# Recognition of a Phosphotransferase by an Antibody Fv

The target was phosphoenolpyruvate–glycerone phosphotransferase, or possibly a single domain of that enzyme. Its binding site comprised a helix with neighbouring loops and a strand, where aliphatic side chains lay among acidic ones.

Target sequence: MIGIILVSHSQKITDGTKEMIEEMTGKCDQVRIISAGGTGDGRIGTNAIMIMEAIEANKDCQNIFIFCDIGSAVLSSESAVDLIEDSELLSKVEIIDAPLVEGSFAVAVKSTVTQEKEEILSELSYL

Starting antibody Fv: VH: EVQLEESGPELVKPGASVKISCKASGYRFIRYPINWLRQKPGQGLEWIGWVDPLETNLNEKFKDKATLTADTSSSIVYMHLSSLTSDDNAVYFCTRLPRLGSKAYWGEGTLLTVSS VL: DILMTQTPLSLPVSLGDQASISCRSSQSLLRKNGNNDLEWYLQKPGQSPTLLIYKASNRASGVPDRFSGSGSGTDFTLKISRVEAEDLGVYYCFQEYDYPYTFGAGTKLEVK

The predicted pose of the binder on its target:
Amino acid sequence: MIGIILVSHSQKITDGTKEMIEEMTGKCDQVRIISAGGTGDGRIGTNAIMIMEAIEANKDCQNIFIFCDIGSAVLSSESAVDLIEDSELLSKVEIIDAPLVEGSFAVAVKSTVTQEKEEILSELSYL
Amino acid sequence: EVQLEESGPELVKPGASVKISCKASGYRFIRYPINWLRQKPGQGLEWIGWVDPLETNLNEKFKDKATLTADTSSSIVYMHLSSLTSDDNAVYFCTRLPRLGSKAYWGEGTLLTVSS
Amino acid sequence: DILMTQTPLSLPVSLGDQASISCRSSQSLLRKNGNNDLEWYLQKPGQSPTLLIYKASNRASGVPDRFSGSGSGTDFTLKISRVEAEDLGVYYCFQEYDYPYTFGAGTKLEVK
Repeated sequence: MIGIILVSHSQKITDGTKEMIEEMTGKCDQVRIISAGGTGDGRIGTNAIMIMEAIEANKDCQNIFIFCDIGSAVLSSESAVDLIEDSELLSKVEIIDAPLVEGSFAVAVKSTVTQEKEEILSELSYL
Repeated sequence: EVQLEESGPELVKPGASVKISCKASGYRFIRYPINWLRQKPGQGLEWIGWVDPLETNLNEKFKDKATLTADTSSSIVYMHLSSLTSDDNAVYFCTRLPRLGSKAYWGEGTLLTVSS
Repeated sequence: DILMTQTPLSLPVSLGDQASISCRSSQSLLRKNGNNDLEWYLQKPGQSPTLLIYKASNRASGVPDRFSGSGSGTDFTLKISRVEAEDLGVYYCFQEYDYPYTFGAGTKLEVK
């Protein structure tokens, strides 16, 4: 199973991105998408603890890919990775340098047909 | 190609304010914060802070001196410096620091001279 | 604040010599993912700084092989295997581990 974590200052952006991707992938055992945008209380911002909890919720995944929209969301995601204590989990986590919507969509769809990391991430070379 | 174009040299009187700009081009502006740095004559580099369209992070040392803003529509970041004294004489750089294996890019620097 | 201590502050060399510059941080810069948030910059007179090394040991694009970075945690080293005239200037280490981001005081590499 491939884990995907969506990070933005707006929960509505990450919820909408998740909704759109799940319309294409349907229910599947190959991909799990977590909307981790916003502060957790409906405000604009990021929350490193929420992102860390999203990472831990995907600890059974073989790879966990984090997608961000704005540069400060990347900084919050890096802070969240620093909160993880499990070294095995840390080895699975990557913050992906790709556009939030296009990148997460491409990776999620490819993850339904292969679980090989290099094959999945090859979809990003076209972005 | 990525470019950061700073506004030109500023000559101002003590007590005045100034607004220095940094125009970004050649990349998606919102994906990377822009950092501001200061270098006083003959001295090293100090980090002032970074700004993107939604957040700023300011070195506490500059909390009463500097305000950082971003204009997404023009891809320009601004640094507003207030209550200027000769202690503010410096070259001010904007930079996009390396992130996720990206290159670093620097503006040419803006010379600020505060004179009576 | 993380204090960045560079030694030496001035490093006179003959062209063709090896040069070694030390940077010590007051706390560890090592992330749990194994990266160190430490960069090396060169500033030539009248110019903006240019990136040489990121993540303590990775050469930036276009930087010659004679530059190498090493170290982890609190102790970092920049080496120049054969100093050329273009390498003269002030070298800074810089940390992005914690706010505020901080620079070392600089090491001036100059001809004997």

Residues are numbered sequentially along each chain, not by an antibody convention. All structures and binding effects described here were computed rather than measured.

In the starting model, the heavy chain covered the beginning of the target helix, around Gly71 and Ser72, and reached across to target Asp97. The light chain met the far end at target Asp82. Each mutant was built on the best design so far, called the working design, and compared with it.

## The beginning of the helix and its surroundings

Heavy-chain Asp52Gly/Arg99Thr was predicted to reduce binding greatly. Asp52, in CDR-H2, had rested against target Ile70 and hydrogen-bonded to both the backbone and side chain of target Ser72. Arg99, in CDR-H3, had lain against target Leu75 and formed a salt bridge with target Glu78. Neither replacement could reproduce these charged interactions, but the mutant had no reliable pose and the two effects could not be separated.

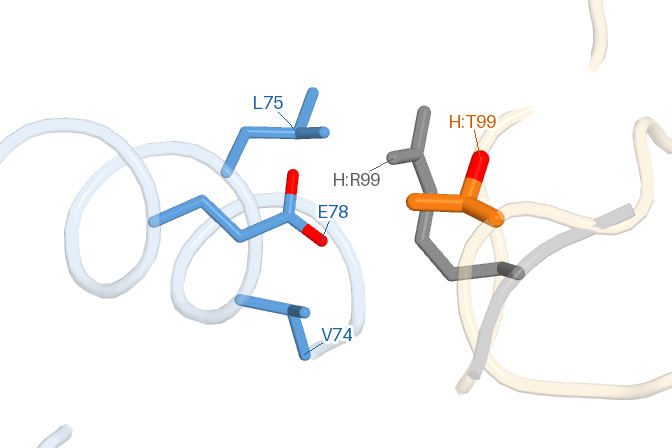
Heavy-chain Arg99Thr near target Val74, Leu75 and Glu78, with the old side chain in gray, the new in orange and target residues in blue. Throughout, dashed lines are the polar contacts of just the one model drawn; only those that persist from model to model count as bonds in the text.

Upon heavy-chain Pro33Met, the complex was predicted to form more readily, and this mutant became the working design. The CDR-H1 proline had touched only target Gly71, whereas methionine also reached Ser72 and Leu75. Its flexible, nonpolar chain probably fitted the helix surface well enough to outweigh lost packing between heavy-chain Ile30 and target Ile70, and between light-chain Arg31 and target Asp82.

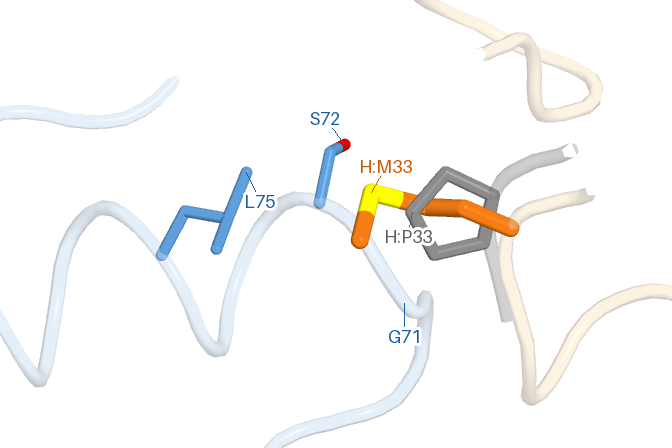
Heavy-chain Pro33Met beside target Gly71, Ser72 and Leu75.

The predicted interface of heavy-chain Met33Val/Asp52Leu was far worse than that of the working design. No dependable pose emerged. Valine may have been too short to replace methionine against the helix, while leucine could not accept the aspartate's hydrogen bonds from target Ser72.

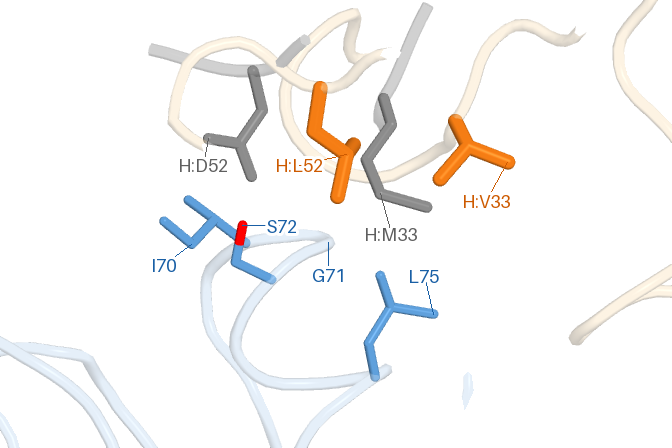
Heavy-chain Met33Val/Asp52Leu with target Ile70, Gly71, Ser72 and Leu75.

For heavy-chain Tyr32Leu/Asp52Asn, the computed strength of binding shrank sharply. Leucine lacked the hydroxyl through which Tyr32, in CDR-H1, could bond to target Asp97, and asparagine removed the charge facing target Ser72. Either loss may have mattered, since the model could not place this mutant with confidence.

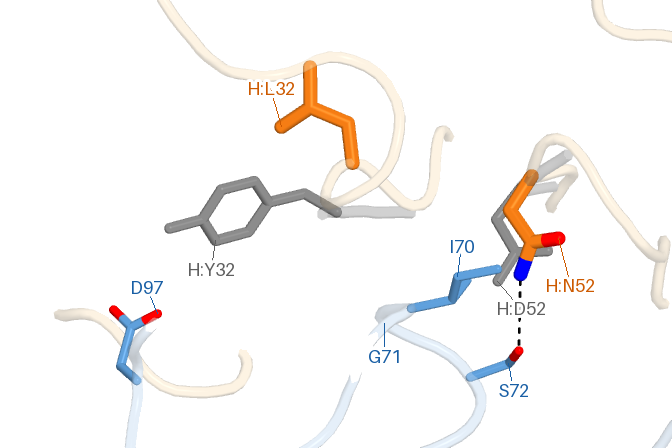
Heavy-chain Tyr32Leu/Asp52Asn near target Ile70, Ser72 and Asp97.

Heavy-chain Met33Arg was predicted to reduce binding. Arginine kept contact with target Gly71 and Leu75 but lost Ser72, although heavy-chain Arg99 gained packing against target Glu78. A charged group probably suited this largely nonpolar patch less well than methionine's thioether.

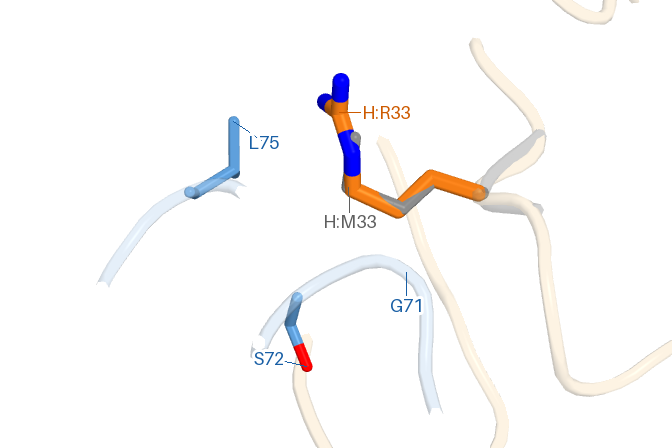
Heavy-chain Met33Arg beside target Gly71, Ser72 and Leu75.

With heavy-chain Asp52Gln/light-chain Asn33Glu, the complex was expected to form much less readily. Asn33, in CDR-L1, had only grazed target Val81. Glutamine may have disrupted the bonds to target Ser72, and glutamate added negative charge near an acidic surface, but there was no trustworthy pose to support either explanation.

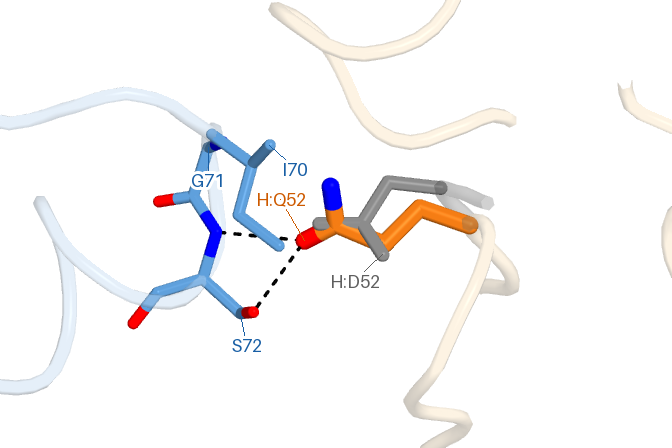
Heavy-chain Asp52Gln with target Ile70, Gly71 and Ser72.

The modelled interface of heavy-chain Asp52Ala was worse than that of the working design. Alanine gave up the hydrogen bonds and the packing against target Ile70, and merely brushed Ser72. Heavy-chain Glu55 picked up a hydrogen bond to that serine, while light-chain Asp37 came close to the like-charged target Glu78. This single mutation isolated the value of the aspartate, whose short carboxylate probably suited the exposed backbone NH at the start of a helix.

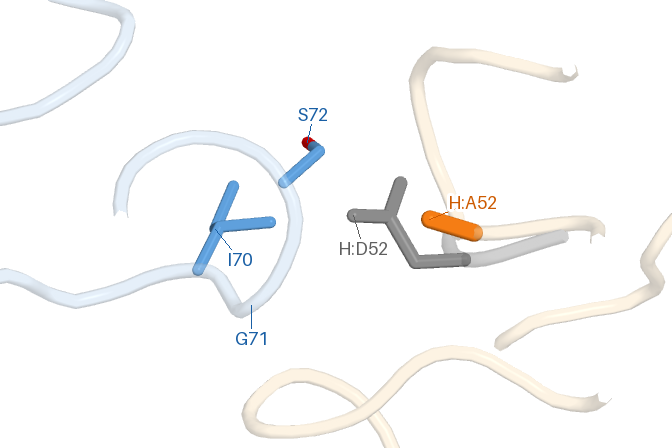
Heavy-chain Asp52Ala with target Ile70, Gly71 and Ser72.

## Both ends of the helix and the periphery

For heavy-chain Ser102Pro/light-chain Lys32Asn, predicted binding grew stronger, and both mutations were carried forward. In CDR-L1, asparagine gave up the lysine's salt bridge to target Glu85 and its contact with Leu90. It kept the packing against target Asp82 and the hydrogen bonds to the Asp82 and Ile84 backbone, and added a bond from its own backbone to Asp82. Light-chain Asn33 also settled against target Val81.

The shorter side chain may have let the loop sit closer. Heavy-chain position 102 made no lasting target contact before or after, but proline could have contributed by stiffening CDR-H3.

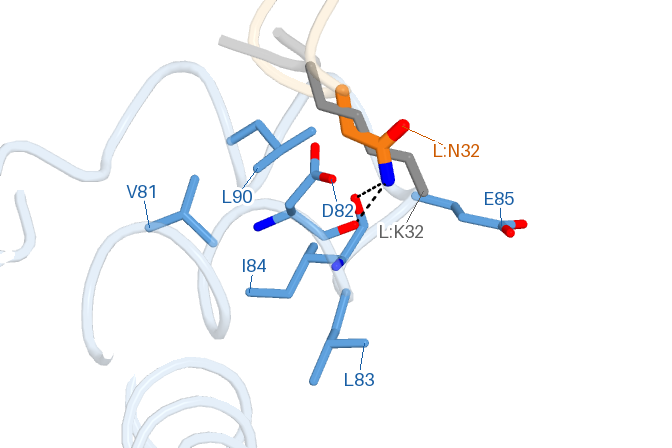
Light-chain Lys32Asn among target Val81, Asp82, Ile84, Glu85 and Leu90.

Heavy-chain Asp52Trp/Leu100Gln reduced predicted binding. Tryptophan lay against target His9, Ile70 and Gly71 but made no bonds to Ser72. In CDR-H3, glutamine traded the leucine's packing against target Val74, Ile95 and Asp97 for a hydrogen bond to the Gly71 backbone. Neighbouring residues gained some contacts, but heavy-chain Ile30, Arg31 and Tyr32 lost interactions with target Gly71, Ala98 and Asp97, respectively, suggesting a shifted fit.

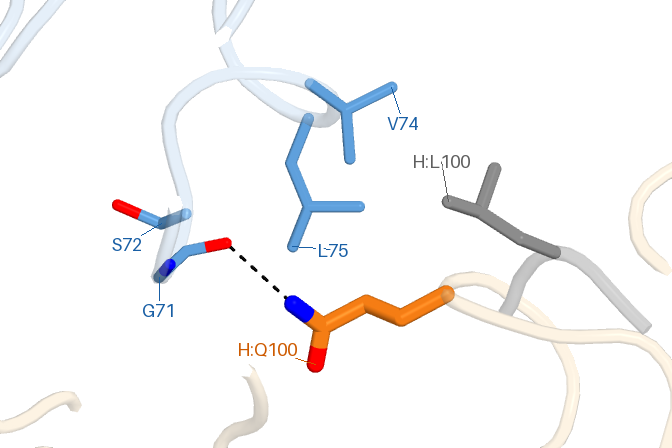
Heavy-chain Leu100Gln near target Gly71, Val74 and Leu75, with the old binder overlaid on the new pose.

Upon heavy-chain Met33Arg/light-chain Arg31Gly, the complex was predicted to form far less readily, and its pose was uncertain. Glycine could not maintain the CDR-L1 salt bridge to target Asp82. That loss plausibly compounded the cost of Met33Arg, which alone had been less damaging in an earlier working design.

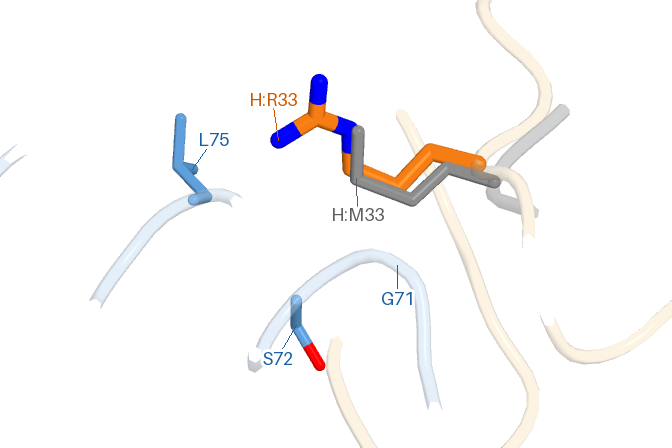
Heavy-chain Met33Arg with target Gly71, Ser72 and Leu75.

The computed interface of heavy-chain Arg28Asp/Gly101Thr was better than that of the working design, which this mutant replaced. Position 28, in CDR-H1, had no persistent target contact in either form, and Thr101, in CDR-H3, made only a glancing new contact with target Asp97. The contacts did not explain the gain.

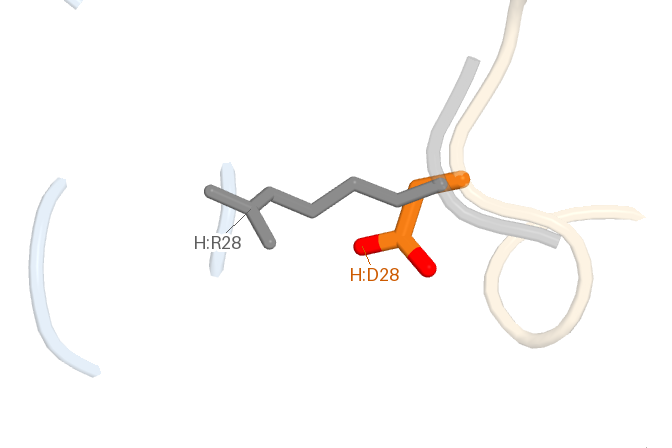
Heavy-chain Arg28Asp, with no target residue near enough to be drawn.

For light-chain Asn32Val, the expected strength of binding shrank. Valine still leaned on target Asp82 but lost the hydrogen bonds to Asp82 and Ile84. Packing alone was apparently a poor substitute where the target offered polar backbone groups.

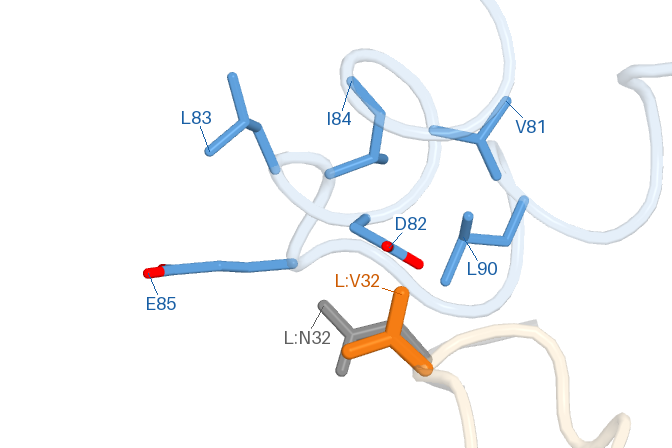
Light-chain Asn32Val near target Asp82, Ile84 and Leu90.

Heavy-chain Met33His was predicted to weaken binding. In this working design methionine touched target Gly71 and Leu75, whereas histidine reached only Leu75. The rigid, polar ring probably followed the helix surface less closely.

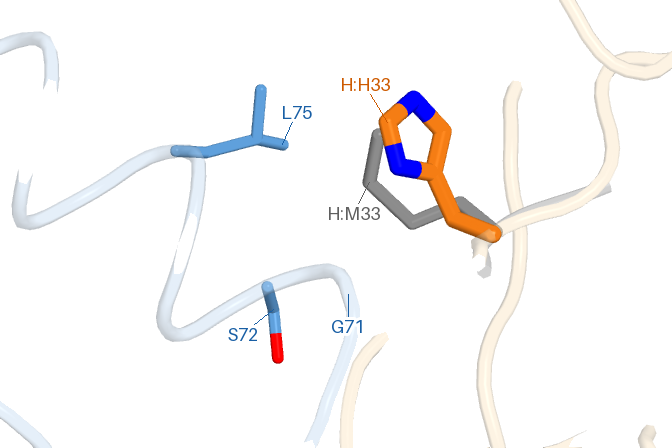
Heavy-chain Met33His beside target Gly71, Ser72 and Leu75.

With heavy-chain Asp52Asn/light-chain Asn32Glu, the complex was expected to form much less readily. The mutations altered the hydrogen-bonding partners of target Ser72 and Asp82, at opposite ends of the helix. Glutamate may also have been repelled by target Asp82 and Glu85, though the pose was too uncertain to tell.

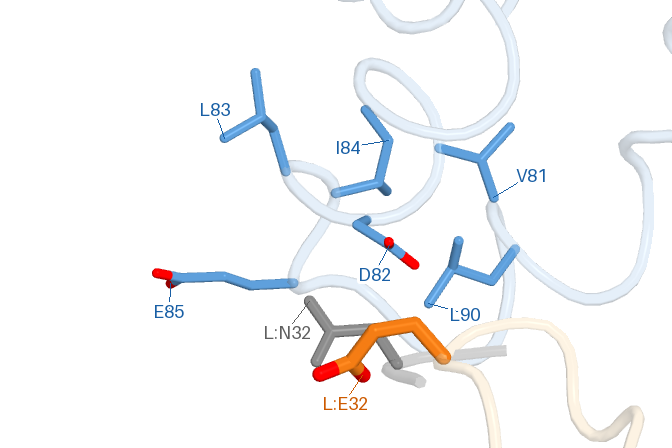
Light-chain Asn32Glu near target Asp82, Ile84 and Glu85.

The predicted interface of light-chain Asn32Ile was far worse than that of the working design. Isoleucine lost the asparagine's hydrogen bonds and touched only target Leu90. Unlike valine, it did not even retain contact with target Asp82, which may explain the larger penalty.

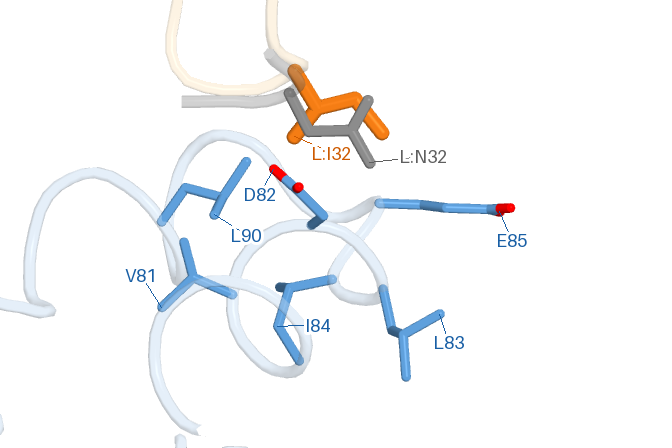
Light-chain Asn32Ile near target Asp82, Ile84 and Leu90.

## The helix flank, the strand and the following loop

For heavy-chain Arg99Tyr/Leu100His, modelled binding weakened. Tyrosine lay against target Leu75 instead of forming a salt bridge with Glu78. Histidine hydrogen-bonded to that glutamate but abandoned the leucine's contacts with target Val74, Ile95 and Asp97. The two positions had in effect exchanged polar and nonpolar roles, apparently with a poorer fit.

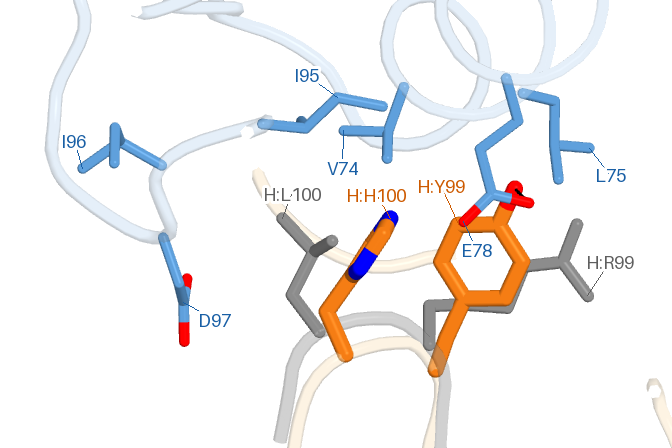
Heavy-chain Arg99Tyr/Leu100His with target Val74, Leu75, Glu78, Ile95 and Asp97.

Heavy-chain Ile30Val/Arg31Ser was predicted to reduce binding. Both CDR-H1 positions kept their backbone hydrogen bonds with target Gly71, but serine lost the arginine's salt bridge to target Asp97 and its packing against Ala98 and Pro99. Those losses were the likelier cause, although neither mutation was tested alone.

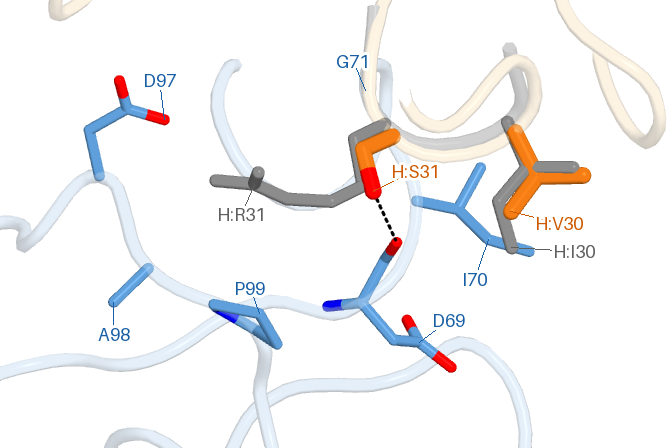
Heavy-chain Ile30Val/Arg31Ser with target Gly71, Asp97, Ala98 and Pro99.

## The interface as a whole

The best design combined heavy-chain Arg28Asp/Pro33Met/Gly101Thr/Ser102Pro with light-chain Lys32Asn. Its interface was modelled with confidence, and its predicted binding was far better than that of the starting Fv.

Final design: VH: EVQLEESGPELVKPGASVKISCKASGYDFIRYMINWLRQKPGQGLEWIGWVDPLETNLNEKFKDKATLTADTSSSIVYMHLSSLTSDDNAVYFCTRLPRLTPKAYWGEGTLLTVSS VL: DILMTQTPLSLPVSLGDQASISCRSSQSLLRNNGNNDLEWYLQKPGQSPTLLIYKASNRASGVPDRFSGSGSGTDFTLKISRVEAEDLGVYYCFQEYDYPYTFGAGTKLEVK

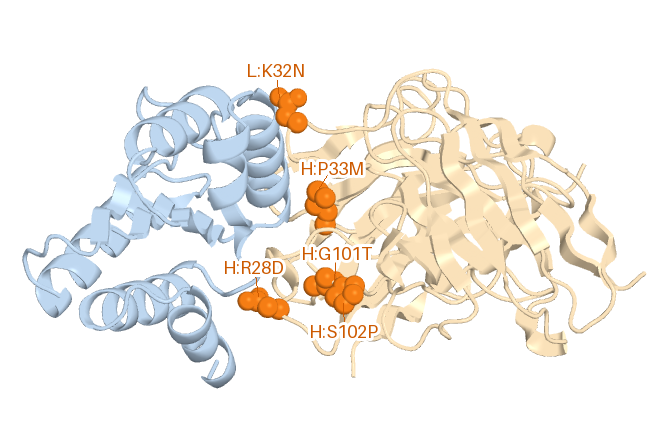
The final complex, with the target in pale blue, the binder in pale orange and side chains that differ from the start as orange spheres.

The predictions favored a binder that held both ends of the target helix with short polar side chains: heavy-chain Asp52 at target Ser72, and light-chain Asn32 at target Asp82 and Ile84. Between these ends they favored nonpolar packing, with flexible heavy-chain Met33 over target Gly71 and Leu75, and heavy-chain Leu100 against target Val74 and Ile95. Heavy-chain Arg31, heavy-chain Arg99 and light-chain Arg31 complemented target Asp97, Glu78 and Asp82, respectively, although these arginines and the leucine were changed only in paired mutations.

The predictions argued against replacing heavy-chain Asp52, putting a charged side chain or rigid ring at heavy-chain position 33, placing a branched hydrophobe at light-chain position 32, or removing the arginines that paired with the target's carboxylates.